# Fitting a helical minibinder to a dehydrogenase

The starting design is an 82-residue minibinder with three helices. Its second helix lies along the target and supplies much of the interface, while the first and third add contacts of their own. The target is a D-isomer specific 2-hydroxyacid dehydrogenase NAD-binding domain-containing protein from Pseudomonadota.

Target sequence: MYRLTELMNGRSVVVGVGSIGREIARLLKRMDFVVSGVGRSARGADPDFGDIHGVSDLNSCLSQADYVVLITPLTPETRGLFGAEQFSAMKSSARFINLGRGELVDEGALLEALQGGQIAGAGLDVFCTEPLPPESPFWDLDNVIVSPHMSGDYQGHQEAMAEVFLENFERFRDGRELLNWIDKSLGFAKI

Starting binder sequence: SRGGREGLNPAELREFDRLLEEIFQILKRFVKHARAMGDPEKDDEMELAAAMLFLYALLYDTIPDLRKVVRMLQKGIDKVEQ

Structure prediction before any mutation:
């Protein structure tokens, strides 16, 4: 039997060690992922993260990560925390997930990293301009998932996300082009 | 206000976490099937999509939302595996 590859296989780095970051870490560890945390300052013996790395070690942590989850608060010190240097430090096979605030990221650098193959893909729940403008290049990237609430007001986001996921699995199986999470050709309301 | 784990009593937390774990295990089955089809580029897309669905559920879903997603994903995986 072929061994199943875990969903978040290998190492996950959670950038932001507040209450939501801890919930993410606890769940990932229950699923046997190796999880590291990055906070303002280094500290050891954390019950959820073990060793928490400081922001000065961010690039070193990124170089080891298969998944990077950004969930830190926006402060003057965290504005632009992820720029070209951070994306260049990530593995080309790594995936970037921003669940925090758009302003944590230099979006031009992120776009260049995604288009140039510097990182494998991204899941983006937040942007600097919300809702995400229709002309944004992020809508058109095959390796990017944009959260459905970026399309404006839409109720039933969870059902819509599950519907698109299931349809895309069928398209994948059949060799058809996959849909963006918000694709009006399926008759879904804006998400 | 929003869904997720905030404000849940201990029994609700157990049910929330059970449903979320069930979603995770169904999504792993989808990813397993996608990888068996042997298209590495599209395998990565399906894995990312599963991760986003899972993390969205963790952050935003209520228990009724999770139950609905479990039913939808279970129906979908049953079709794939029949």
């Amino acid at each position: 039997m072929y061994r199943l590859t875990e969903l978040m296989n290998g190492r996950s780095v959670v950038v932001g060690v507040g209450s939501i970051g801890r919930e993410i870490a606890r769940l990932l560890k229950r699923m046997d992922f190796v999880v590291s945390g990055v906070g303002r300052s280094a500290r050891g013996a954390d019950p959820d993260f073990g060793d928490i790395h400081g922001v000065s070690d961010l690039n070193s942590c990124l170089s080891q990560a298969d998944y990077v989850v950004l969930i830190t608060p926006l402060t003057p010190e965290t504005r632009g925390l992820f720029g070209a240097e951070q994306f260049s430090a990530m593995k080309s096979s790594a995936r970037f997930i921003n669940l925090g605030r758009g302003e944590l990221v230099d979006e031009g650098a992120l776009l260049e990293a995604l288009q140039g193959g510097q990182i494998a893909g991204a899941g983006l729940d937040v942007f600097c301009t919300e809702p995400l403008p229709p002309e944004s290049p992020f809508w058109d990237l095959d390796n990017v998932i944009v959260s459905p609430h970026m399309s404006g007001d839409y109720q039933g986001h969870q059902e819509a996300m599950a519907e698109v996921f299931l349809e895309n699995f069928e398209r994948f199986r059949d060799g058809r082009e996959l849909l963006n999470w918000i694709d009006k050709s399926l008759g879904f309301a804006k998400i | 206000s929003r869904g997720g784990r905030e404000g849940l009593n201990p029994a609700e937390l157990r049910e929330f976490d059970r449903l979320l774990e069930e979603i995770f295990q169904i999504l792993k089955r989808f990813v397993k099937h996608a990888r068996a089809m042997g298209d590495p580029e599209k395998d990565d897309e399906m894995e990312l999509a599963a991760a986003m669905l899972f993390l969205y559920a963790l952050l935003y879903d209520t228990i009724p939302d999770l139950r609905k997603v479990v039913r939808m994903l279970q129906k979908g995986i049953d079709k794939v595996e029949q």

All structures and changes in binding described here come from computation, not measurement.

The binder covers a mostly hydrophobic surface. The target's strands offer Tyr67, Arg95, Ile97, Ala122 and Ile145, and an adjoining loop carries Asp125. One target helix presents Ile24, Leu27 and Met31, and another presents Met161, Phe165, Phe169 and Phe172. Salt bridges dot the edges, including one from binder Glu21 to target Arg30.

Each design below makes one replacement in the running best, which at first is the starting sequence.

## The target's strands and the surfaces around them

The first design carries Leu48Phe, in the binder's second helix, where the leucine rests against target Arg95, Gly121, Ala122 and Ile145. Against this target, Leu48Phe is predicted to make for a better binder, and it joins the running best.

The phenylalanine keeps Arg95, Ala122 and Ile145 as neighbors and trades Gly121 for Ile97. A broad ring probably covers these strands more fully than leucine can. The gain comes even though binder Glu47 loses its salt bridge to target Arg95.

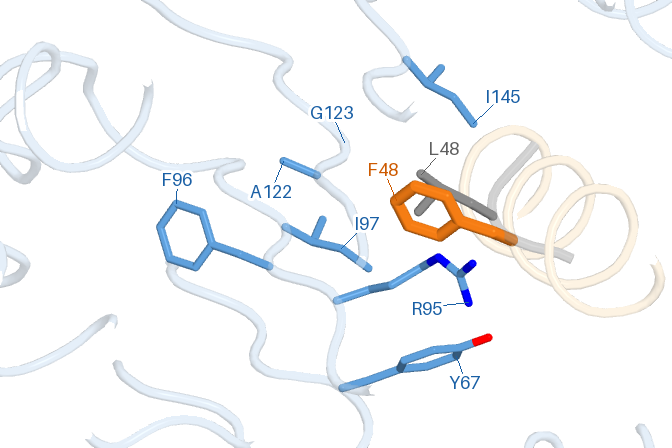
Leu48Phe, with the old side chain in gray, the new one in orange, and target residues including Arg95, Ile97, Ala122 and Ile145 in blue. These views use one predicted model apiece and draw its polar contacts as dashes; the description keeps to bonds found in a majority of the models.

Further along the same helix comes Leu53Phe. In the running best, this leucine touches target Met161 and Phe165. Predicted binding by the variant resembles that of the running best, so leucine stays. The ring keeps Met161 and reaches target Ala162 and Trp181, but gives up Phe165. That looks like an even exchange of hydrophobic contacts.

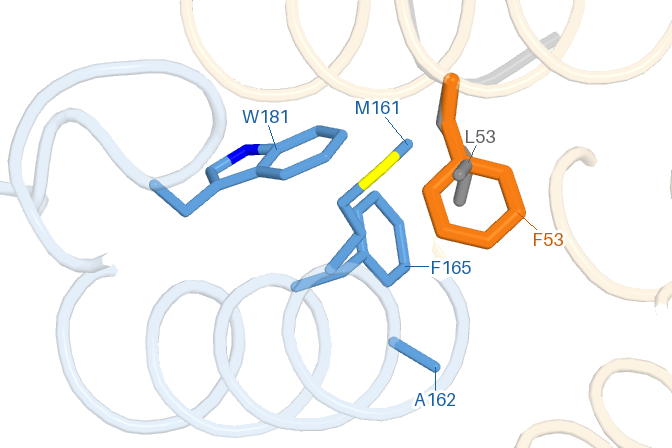
Leu53Phe beside target Met161, Ala162, Phe165 and Trp181.

Val69Ala shortens a side chain in the third helix that lies against target Gln158 and Ala162. Its computed effect on binding is negative, and valine is retained. Alanine still touches Gln158 but falls short of Ala162, which suggests that valine's methyl groups fill a useful space between the binder and target helices.

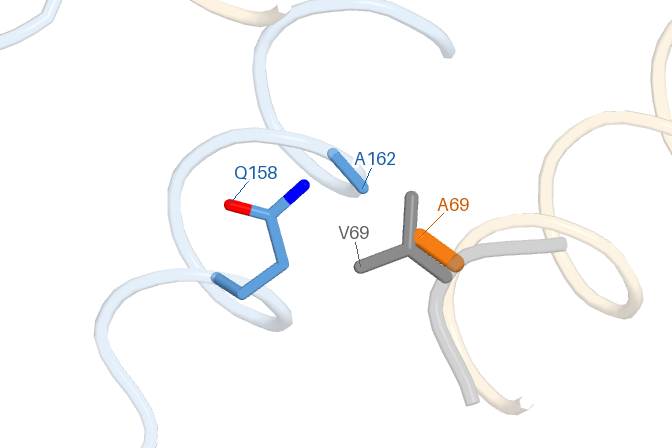
Val69Ala facing target Gln158 and Ala162.

Next door, binder Lys68 leans on target Glu159 and forms a salt bridge with it. Consider Lys68Arg, which in the model tends to leave binding alone. Arginine makes the same salt bridge, so one positive side chain apparently stands in for the other. The running best keeps its lysine.

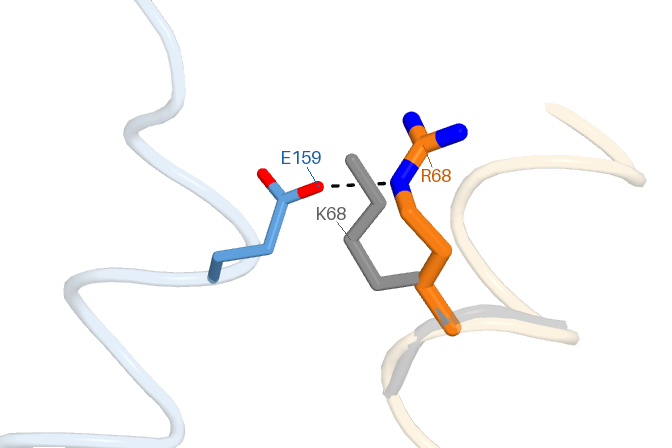
Lys68Arg alongside target Glu159.

Arg35Glu reverses a charge in the first helix. The arginine touches target Arg3 and Leu4, bringing its positive charge close to that of Arg3. Carrying Arg35Glu, the binder is expected to attach with about equal firmness, and the replacement is set aside.

Glutamate removes the like-charge pairing, but it only grazes Leu4 and forms no salt bridge with Arg3. Elsewhere, binder Glu47 loses its hydrogen bond to target Tyr67. Either the repulsion costs little or these losses offset its relief.

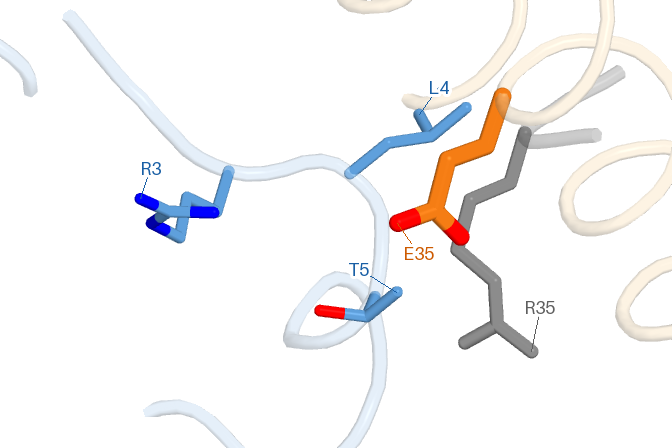
Arg35Glu near target Arg3, Leu4 and Thr5.

## Along the binder's second helix

Tyr60Leu alters the end of the second helix, where the tyrosine lies against target Asp125 and His149 and forms a hydrogen bond to the aspartate. In the prediction, Tyr60Leu makes for a far worse binder, so tyrosine remains.

This design cannot be placed reliably on the target, leaving no new contacts to inspect. A reasonable inference is that the tyrosine anchors this end of the helix. Leucine lacks both the hydroxyl and the aromatic ring, however, so the result cannot say which matters more.

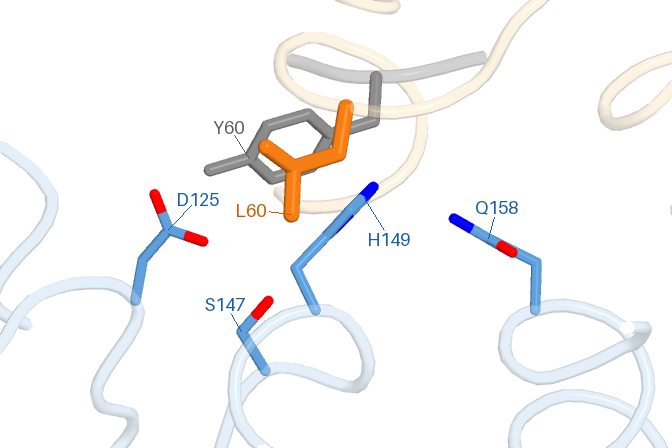
Tyr60Leu with target Asp125, Ser147, His149 and Gln158.

Leu53Val returns to the leucine that meets target Met161 and Phe165, this time with a smaller side chain. Modelled binding is on a par with the running best, which stays as it is. Valine holds on to Phe165 and lets go of Met161. With valine, leucine and phenylalanine all faring alike, the position seems to accept hydrophobic residues over a range of sizes.

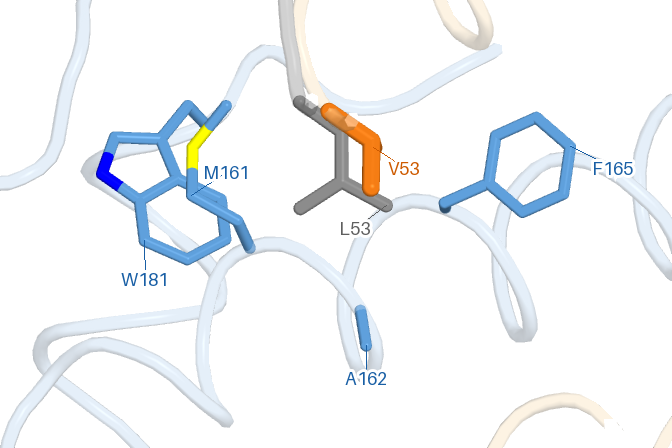
Leu53Val among target Met161, Ala162, Phe165 and Trp181.

Ala51Val enlarges a residue in the middle of the helix that has no consistent contact with the target. The predicted effect on binding is strongly positive, and Val51 joins Phe48 in the running best.

Valine reaches target Phe33. The likely explanation is that alanine leaves a hydrophobic gap, which the added methyl groups fill well enough to outweigh valine's weaker preference for helices. A residue with no contacts may simply be too short to make them.

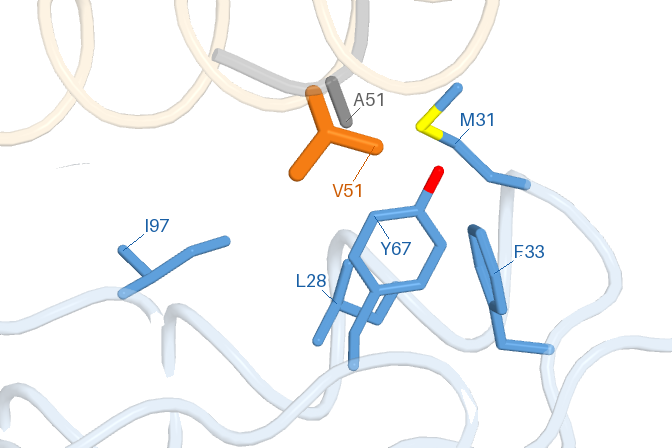
Ala51Val surrounded by target Leu28, Met31, Phe33, Tyr67 and Ile97.

Binder Tyr56 sits against target Pro148 and Met161. Now take Tyr56Phe, which removes the hydroxyl and is computed to leave binding much as it is. The ring stays on Met161 and meets target Asp125 and Ser147 in place of Pro148. The hydroxyl therefore seems dispensable here, though removing it offers no advantage and tyrosine is kept.

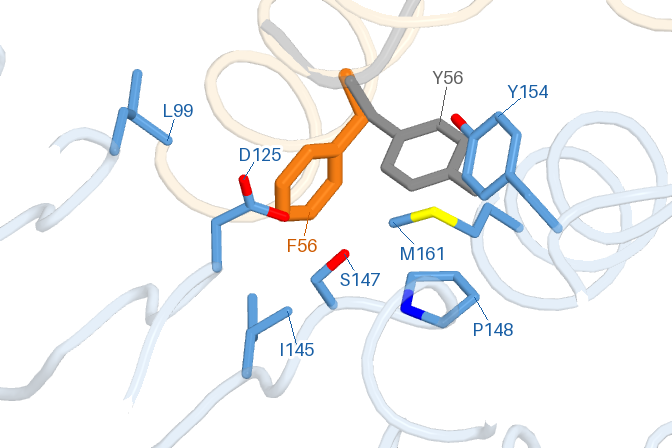
Tyr56Phe with nearby target residues including Asp125, Ser147, Pro148 and Met161.

Met52Phe puts a ring where a flexible methionine lies across target Ile97, Gly123, Ile145 and Trp181. With Met52Phe, the binder is predicted to hold on about as firmly as before, so methionine stays. Phenylalanine covers the same strand residues and exchanges Trp181 for target Met161. Methionine probably fills this space adequately already.

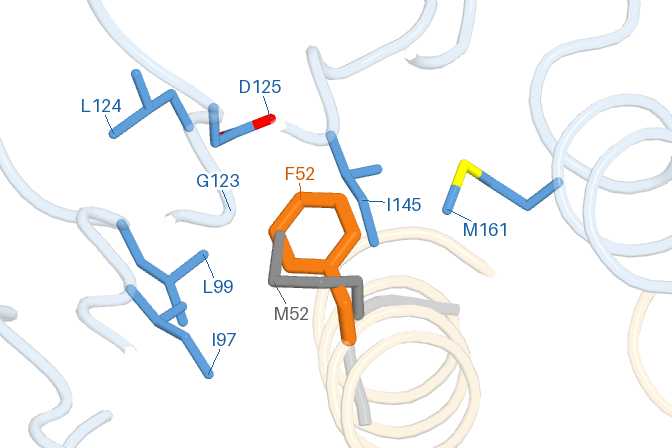
Met52Phe over target residues including Ile97, Gly123, Ile145 and Met161.

Lys42Tyr changes the beginning of the helix, where the lysine just brushes target Phe172. The replacement makes for an essentially unchanged binder in the model and is not carried forward. Tyrosine finds no lasting partner on the target, so its ring presumably buries little surface.

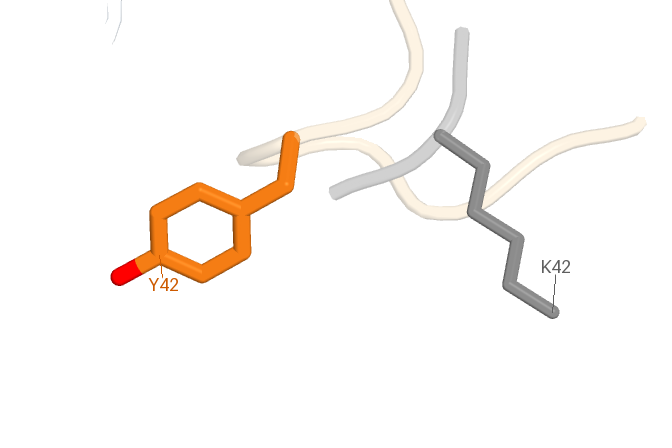
Lys42Tyr, with the old binder laid onto the new pose and no target residue close enough to be drawn.

Phe54Ala removes a ring that touches target Met31. Predicted binding by this variant surpasses that of the running best, and Ala54 is carried forward with Phe48 and Val51.

The alanine meets target Leu27, and the contacts around it shift. Binder Phe24 and Leu55 now reach Leu27 as binder Leu20 loses it, and binder Lys28 reaches Met31. The large ring may have been crowding this patch, holding its neighbors away from the target helix.

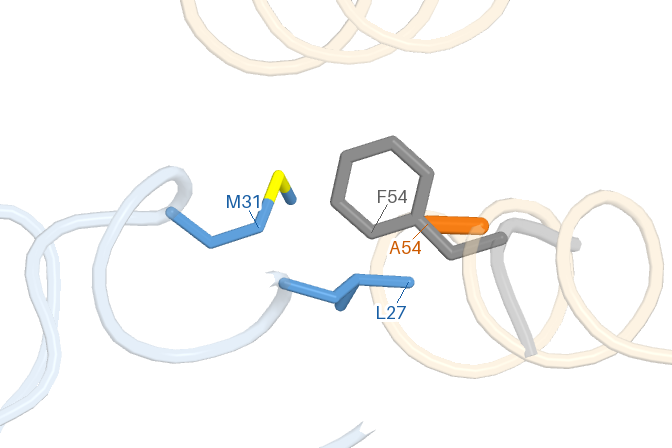
Phe54Ala opposite target Leu27 and Met31.

## The binder's flanking helices

Met72Tyr lies in the third helix, where the methionine touches target Glu159, Ala162 and Glu163. Its modelled effect on binding is neutral, and methionine is retained. Tyrosine keeps those neighbors and adds a hydrogen bond to Glu163. Such a bond may be worth little if water already serves the glutamate just as well.

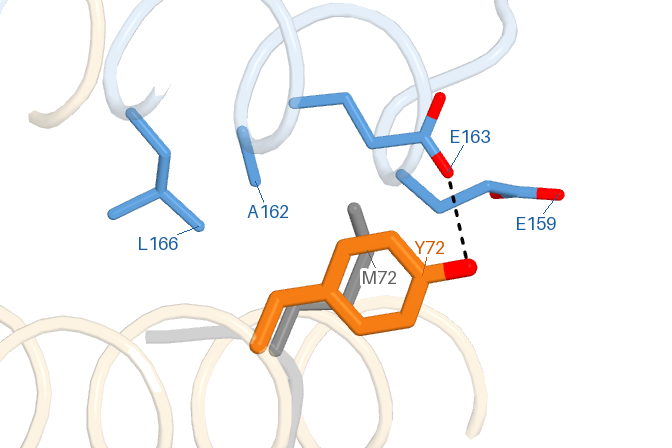
Met72Tyr against target Glu159, Ala162, Glu163 and Leu166.

In the first helix, binder Phe24 rests on target Leu27, Arg30 and Met31. Consider Phe24Val, which is predicted to improve binding and becomes part of the running best.

Valine keeps Arg30 and Met31, while binder Leu20 regains Leu27. Binder Val51 also picks up target Tyr67, although binder Val69 slips away from target Ala162. As at position 54, less bulk against this target helix may let the surrounding surfaces settle together, but the contacts alone do not establish why.

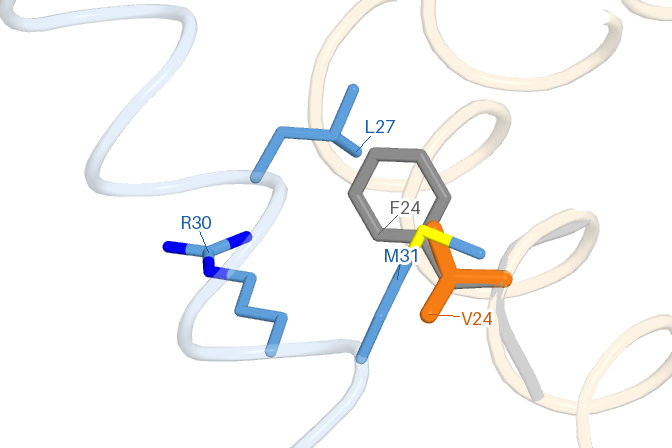
Phe24Val next to target Leu27, Arg30 and Met31.

Lys68Val removes the charge from the third-helix position that forms a salt bridge with target Glu159. Carrying Lys68Val, the binder is expected to attach about as firmly, and lysine stays. Valine still touches Glu159 but cannot pair with its charge. Since lysine, arginine and valine all fare similarly, this salt bridge probably contributes little.

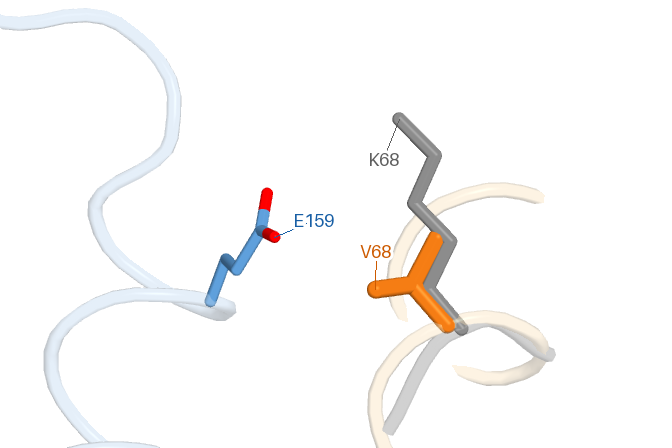
Lys68Val beside target Glu159.

## The whole interface

The best design overall combines Leu48Phe, Ala51Val, Phe54Ala and Phe24Val. It is predicted to bind far better than the starting design, and its interface is modelled with confidence.

Final binder sequence: SRGGREGLNPAELREFDRLLEEIVQILKRFVKHARAMGDPEKDDEMEFAAVMLALYALLYDTIPDLRKVVRMLQKGIDKVEQ

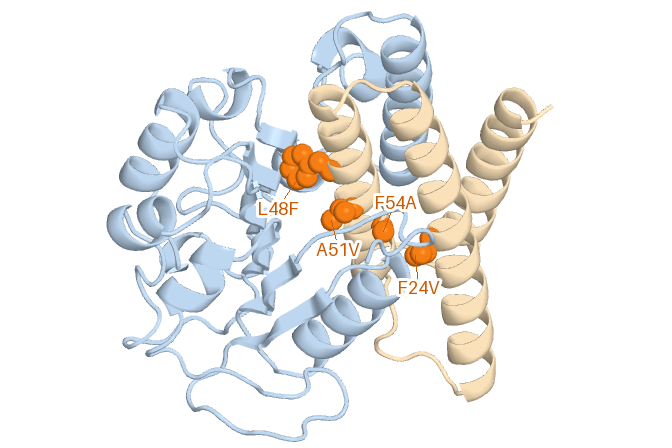
The final complex, with the target in pale blue, the binder in pale orange, and the side chains that differ from the start as orange spheres.

The predictions favor a binder whose second helix presents a hydrophobic face matched to the target's shape. That means an aromatic ring at binder position 48 over the target's strands, valine at 51 against target Phe33 and Tyr67, and tyrosine at 60 forming a hydrogen bond to target Asp125. Facing target Leu27 and Met31, they favor smaller residues, with alanine at binder position 54 and valine at 24.

Other positions look more forgiving. Binder position 52 accepts methionine or phenylalanine, 53 accepts valine, leucine or phenylalanine, and 56 accepts tyrosine or phenylalanine. Binder Phe30, Met37 and Met46 cover the target's row of Phe165, Phe169 and Phe172, though no design here tests them.

The choices to avoid, by these predictions, are leucine at binder position 60, alanine at 51 or 69, and phenylalanine at 24 or 54. Changing charges or adding a hydrogen bond around the edges, at 35, 42, 68 and 72, brings no predicted gain. What the models reward on this target is hydrophobic side chains sized to the space available, with Tyr60 kept in place.